# Editing a minibinder against a DUF1722 protein

The target is a DUF1722 domain-containing protein from unclassified Bacillota.

Target sequence: MNNEILTQVKTNLQNKNIPIKKIEQEWSKLKYAVLEKSPQLYNEIRQLLTVKVGYSRDEFLRLTELALTLDENTGYAVNALQHVWGYFKKLATDDERSEFEKKLRDYASGSESLSNIKEFLYKLSVKYQRAYLLKSYYFQSK

Starting binder: MFDDLSDELKREALALIEDLIKKGYSAEAIIDKTIPFLKEELGSVPDSVIPDVEAVTYEMIFNN

Structure prediction before any mutation:
């Protein structure tokens, strides 16, 4: 289901001599799309990129593909949603906080979709001008 | 950005991130070094500061 994101990342990083900065740029857009699938793979990629010596573009792409092809896991998705909510905790109105909390509870119980919560968070990203989040693949991830 | 920090601490955090960029640290390493610095200065880090460290670090790297 994340084939379009995978294709875009592979295209952006297709040059074997690509600078580490470009890999880091793609990672900044992938972090929450990976975190919602697997905290383990998220941490493996972080460790890969924290130590610049000995990593490879091919290993980054392999780990990213492994993460993005996993099925939705409710608990991991809830954790990622809460991390993204962190960008709004200081800015959000009481109504927006109550709506997030209700949507999160309803998702965890099976009565709300992940895509609806992501749409809500995307609208908050626009409203509060969170340019860093607006560039993320997270809002397209399934 | 960094609205929960005093003006002085905001400048120190930005200066630390900039210095680590100049030293060639990765973005993830910069984040992992900046958060403990702020924790030591404040005793605890406000919830809004952690995402701000991430966003500022990546934005400074890509706007250089």

Every structure and binding outcome here comes from computation rather than experiment.

## Step 1: P51A

What happens to predicted binding if we go with P51A?

Result: It improves. In the binder's third helix, P51 rests against the target's G86 and Y87. Alanine keeps the Y87 contact and adds a backbone hydrogen bond to it, plausibly because it has the amide hydrogen that proline lacks. It may also steady the helix. This variant becomes the parent, the best design so far, on which further edits are made.

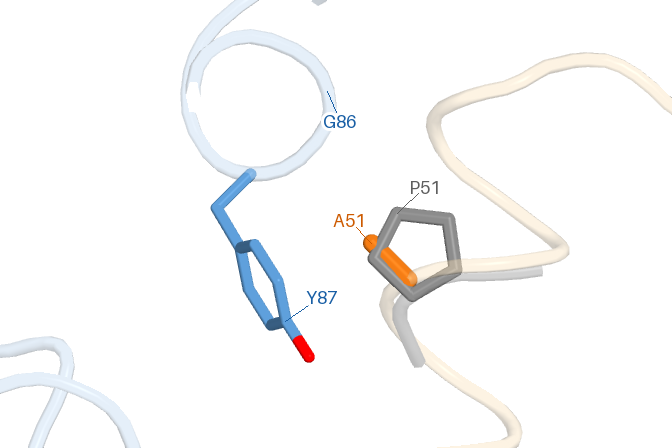
P51A beside the target's G86 and Y87, with the old side chain gray, the new one orange and target residues blue. Only one of the repeated predictions is pictured each time, with dashes for its possible hydrogen bonds; a bond that most other predictions lack is treated as absent in the text.

## Step 2: I61L

True or false: with I61L, the binder is predicted to bind less well than the parent.

Result: False; it is expected to bind about as well. Near the end of helix 3, either side chain only grazes the target's K21, so the swap changes little. The parent stays.

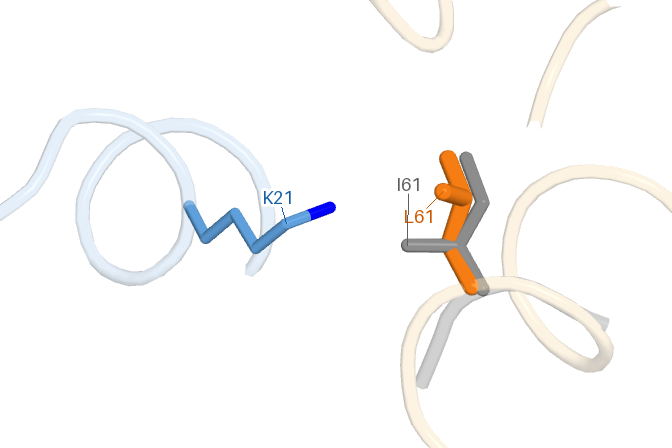
I61L near the target's K21.

## Step 3: A51Y

Does the A51Y variant show enhanced predicted affinity over the parent?

Result: No, greatly diminished. Tyrosine gives up alanine's contacts with the target's Y87 and lies against L35, Y42 and H83 instead. The binder's D47 also loses its salt bridge to the target's K89. The ring seems too large for the spot that proline and alanine occupy, so A51 stays.

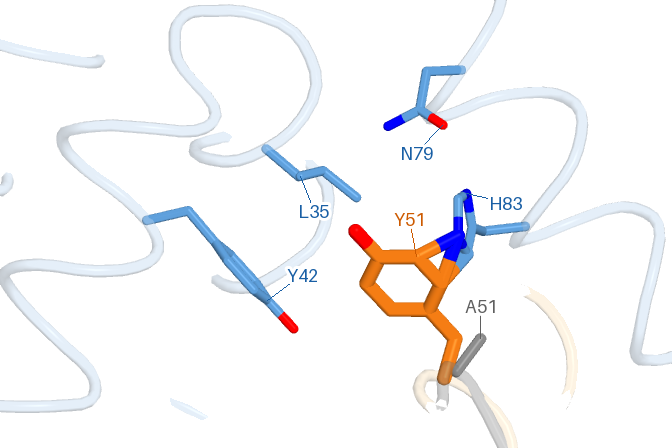
A51Y with the target's L35, Y42, N79 and H83, the old binder overlaid on the new pose.

## Step 4: S48N, E54N and Y58W

What happens to predicted binding if we combine S48N, E54N and Y58W, all in helix 3?

Result: It gets weaker. N48 settles against the target's K90, and W58 adds the target's E24, W27 and K31 to tyrosine's partners, S28 and Y132. Neutral N54 still makes hydrogen bonds, but loses the salt bridge to K31 and the bond to Y32. This step cannot separate the three effects, and none of the edits is kept.

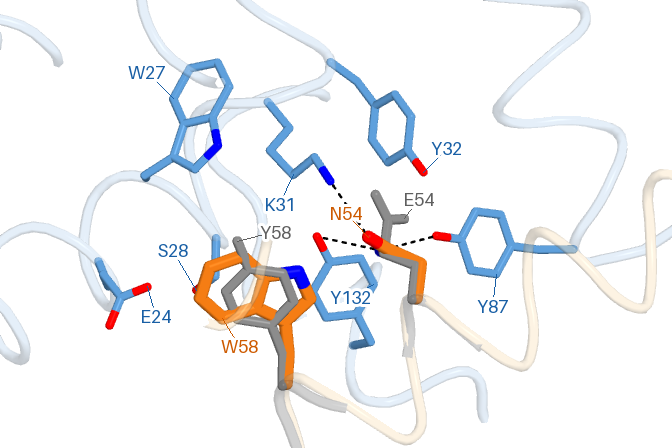
Y58W and E54N among the target's E24, W27, S28, K31, Y32, Y87 and Y132.

## Step 5: Y58W

True or false: with Y58W alone, the binder is predicted to bind less well than the parent.

Result: True, and by a wide margin. Tryptophan again touches more of the target than tyrosine does, but the binder's A51 loses its hydrogen bond to the target's Y87, and E54 no longer rests on the target's Y32. The larger ring may fit poorly despite its reach. Y58 stays.

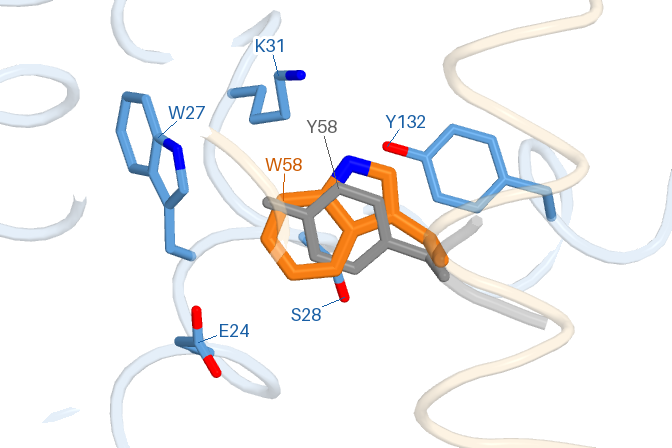
Y58W with the target's E24, W27, S28, K31 and Y132.

## Step 6: S48N, Y58W and I61L

Does the variant with S48N, Y58W and I61L show enhanced predicted affinity over the parent?

Result: No, sharply diminished. N48 meets the target's K90, L61 skims K21, and W58 even hydrogen-bonds to Y132. Meanwhile, the binder's E54 loses its packing against the target's K31 and Y32. Tryptophan is the likely cause, since it produces a large drop alone. The parent stays.

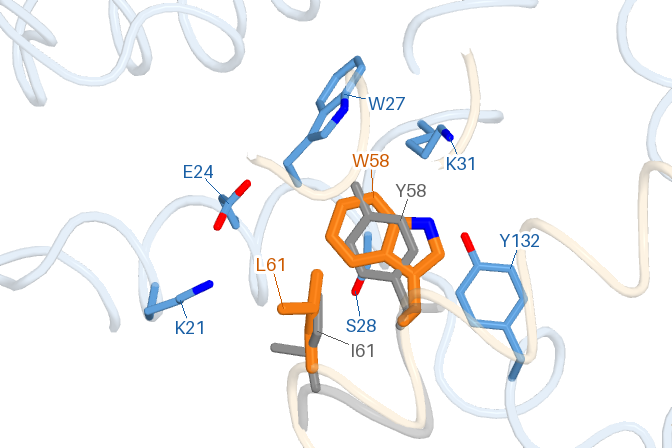
Y58W and I61L with the target's K21, E24, W27, S28, K31 and Y132.

## Step 7: E54D

What happens to predicted binding if we go with E54D?

Result: Nothing really; it's roughly unchanged. Though shorter, aspartate keeps the salt bridge to the target's K31 and the hydrogen bonds to Y32 and Y87, and adds one to Y132. Either acid appears to suit this cluster of hydrogen-bond donors. With no clear gain, E54 stays.

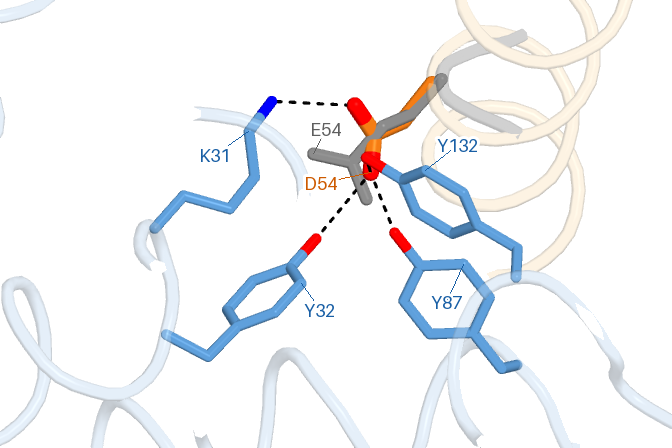
E54D among the target's K31, Y32, Y87 and Y132.

## Step 8: S48N, I50E and I61L

True or false: with S48N, I50E and I61L, the binder is predicted to bind less well than the parent.

Result: False; it is expected to bind better. N48 lies against the target's K90, which serine only brushed, and the binder's E54 gains a hydrogen bond to the target's Y132. Position 50 has no lasting target contact either way, though an acid might complement this lysine-rich surface from a distance.

I61L made little difference alone, but the credit cannot be divided further. A51's hydrogen bond disappears here too, so it seems dispensable. All three edits enter the new parent.

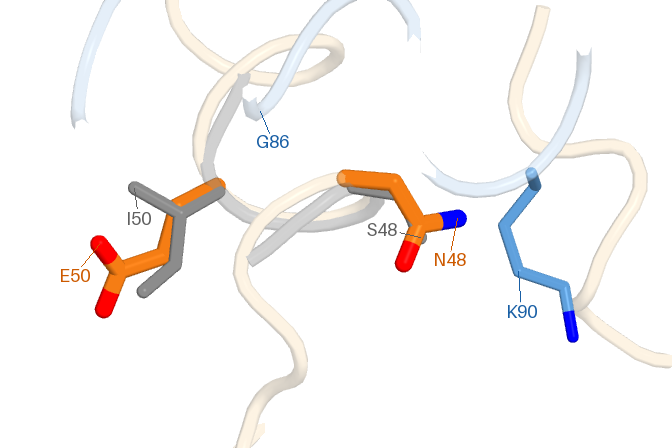
S48N and I50E, with the target's G86 and K90.

## Step 9: Y58W

Does Y58W show enhanced predicted affinity on this new parent?

Result: No, it is far lower. Tryptophan again spreads across the target's E24, W27, S28, K31 and Y132. This time no contact is lost elsewhere, so the contacts don't explain the drop. Touching more residues evidently does not guarantee a better fit, and Y58 stays.

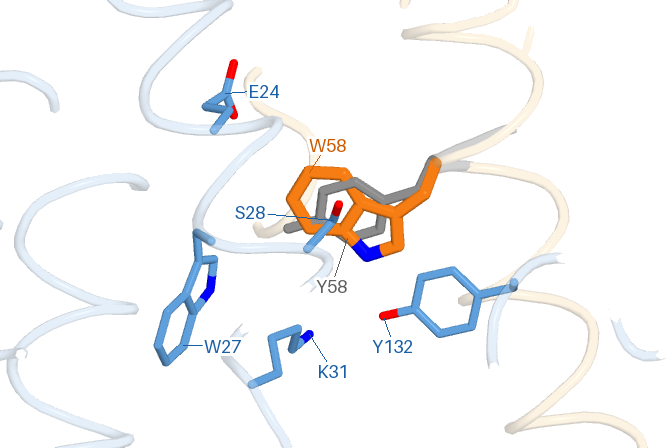
Y58W beside the target's E24, W27, S28, K31 and Y132.

## Step 10: E54M

What happens to predicted binding if we go with E54M?

Result: It gets much weaker. Glutamate pairs with the target's K31 and hydrogen-bonds to Y32, Y87 and Y132, whereas methionine only brushes them. Together with E54D, this suggests that the carboxylate matters more than side-chain length. The parent keeps E54.

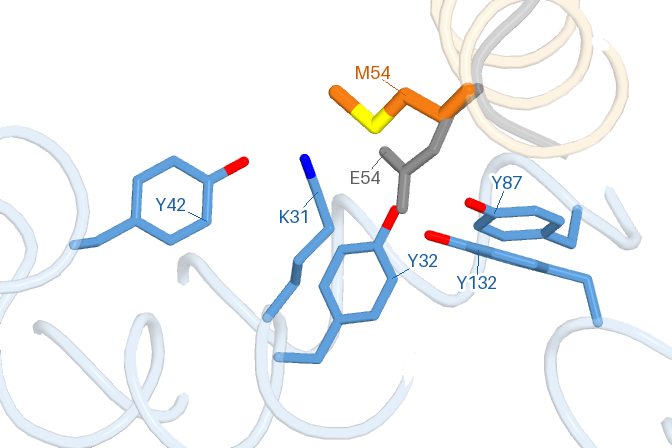
E54M with the target's K31, Y32, Y42, Y87 and Y132.

## Step 11: D4S, E28D and Y58Q

True or false: with D4S, E28D and Y58Q, the binder is predicted to bind less well than the parent.

Result: True, far less well. S4, in the opening loop, gives up the salt bridge to the target's K90. In helix 2, D28 keeps the bridges to the target's K31 and R46, while Q58 reaches Y132 but leaves S28. The binder also shifts, breaking hydrogen bonds from its G24 and S26 to the target's K52, L49 and T50. No single edit can be blamed, and all are dropped.

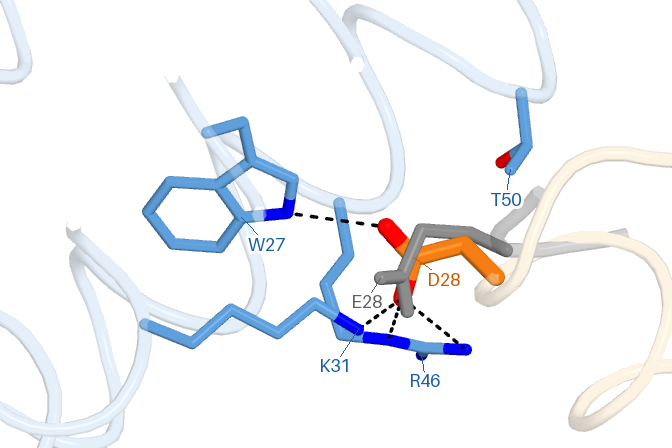
E28D with the target's W27, K31, R46 and T50.

## Step 12: Y25E

Does the Y25E variant show enhanced predicted affinity over the parent?

Result: No, comparable. In the loop before helix 2, Y25 has no lasting target contact. Glutamate comes just within reach of the target's K52 but forms no salt bridge, which may be why the charge adds little. The parent stays.

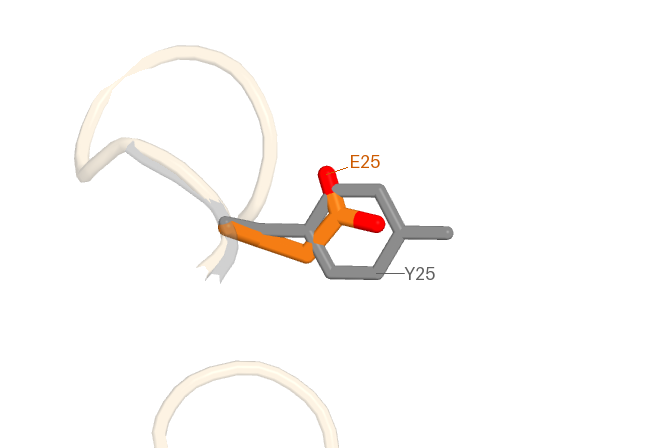
Y25E, with no target residue close enough to draw.

## Step 13: M1K, D4N and A29L

What happens to predicted binding if we combine M1K, D4N and A29L?

Result: It stays about the same. K1 puts a positive charge near the target's R130, and N4 touches K90 without the salt bridge. In helix 2, L29 makes fuller contact with the target's T50 than alanine did. These effects may be small or may cancel. None of the edits is kept.

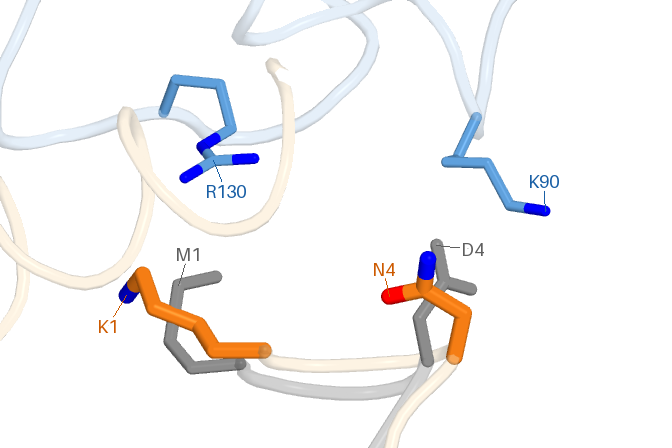
D4N and M1K with the target's K90 and R130.

## Step 14: M1D, F62S and N63E

True or false: with M1D, F62S and N63E, the binder is predicted to bind less well than the parent.

Result: False; the prediction is about level. D1 makes no stable contact. At the other end, S62 gives up nearly all of phenylalanine's packing on the target's K21, E24 and Q25, and E63 loses a hydrogen bond to K135. Those contacts may matter little, or the added negative charge may compensate. The parent stays.

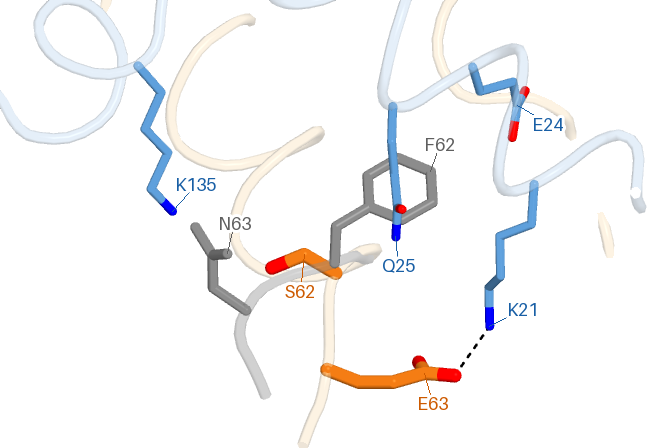
F62S and N63E with the target's K21, E24, Q25 and K135.

## Step 15: D3Y, P36A and N64Y

Does the variant with D3Y, P36A and N64Y show enhanced predicted affinity over the parent?

Result: Yes, enhanced. None of the old residues had a lasting target contact. Now Y3 lies against the target's K90, while Y64 hydrogen-bonds to S28 and rests on Y132 and K135. Flat rings can suit the long hydrocarbon stems of lysines. The binder's E59 also gains a hydrogen bond to the backbone of the target's Y132.

A36 stays off the interface but may steady helix 2. Any of the three could contribute, and together they form the new parent.

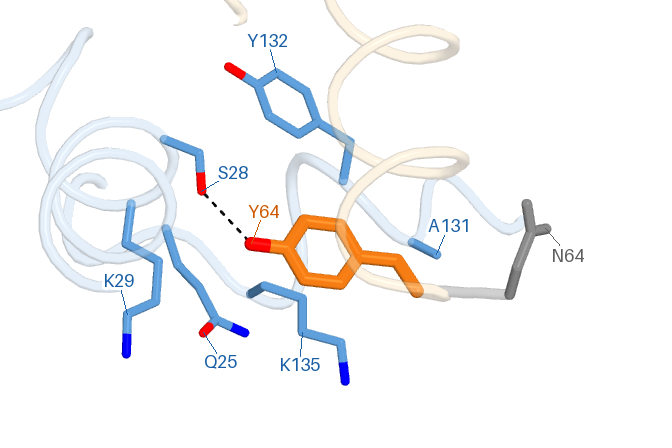
N64Y with the target's Q25, S28, K29, A131, Y132 and K135, the old binder overlaid on the new pose.

## Step 16: A29P, D52G and F62Q

What happens to predicted binding if we combine A29P, D52G and F62Q?

Result: It gets much weaker. P29 meets the target's T50, but G52 loses the salt bridge to R130, and Q62 leaves K21, E24 and Q25. The binder's E59 and Y64 also lose their new hydrogen bonds. Proline and glycine may unsettle their helices, though no edit is isolated here. The parent stays.

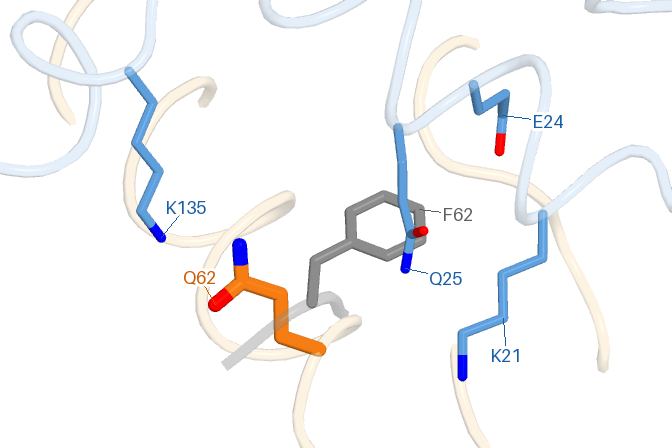
F62Q with the target's K21, E24, Q25 and K135.

## What this target wants

The best design comes from step 15 and carries D3Y, P36A, S48N, I50E, P51A, I61L and N64Y. It is predicted to bind far better than the starting binder, with a confidently modelled interface.

Final binder: MFYDLSDELKREALALIEDLIKKGYSAEAIIDKTIAFLKEELGSVPDNVEADVEAVTYEMLFNY

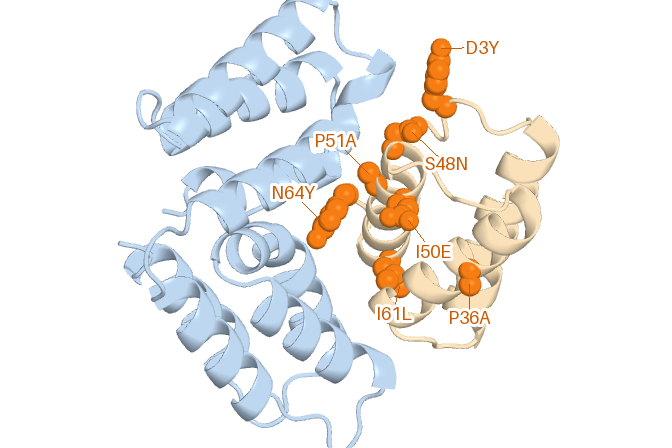
The final complex, with the target pale blue, the binder pale orange and side chains that differ from the start as orange spheres.

The predictions favor a binder that meets this positively charged surface with acids. The clearest case is binder position 54, where glutamate or aspartate engages the target's K31 and surrounding tyrosines. The binder's E28 pairs with the target's K31 and R46, D32 with R46, D47 with K89, D52 with R130 and D4 with K90, although none of these is tested alone.

They also favor a close fit along helix 3, with small alanine at 51 against the target's Y87 and tyrosine at 58 against S28 and Y132. The binder's Y3 and N48 beside the target's K90, and Y64 beside Y132 and K135, extend the interface, but each arrives as part of a group.

On these predictions, avoid a bulky ring at 51, a hydrophobic replacement for the acid at 54 and tryptophan at 58, however much extra surface it seems to cover.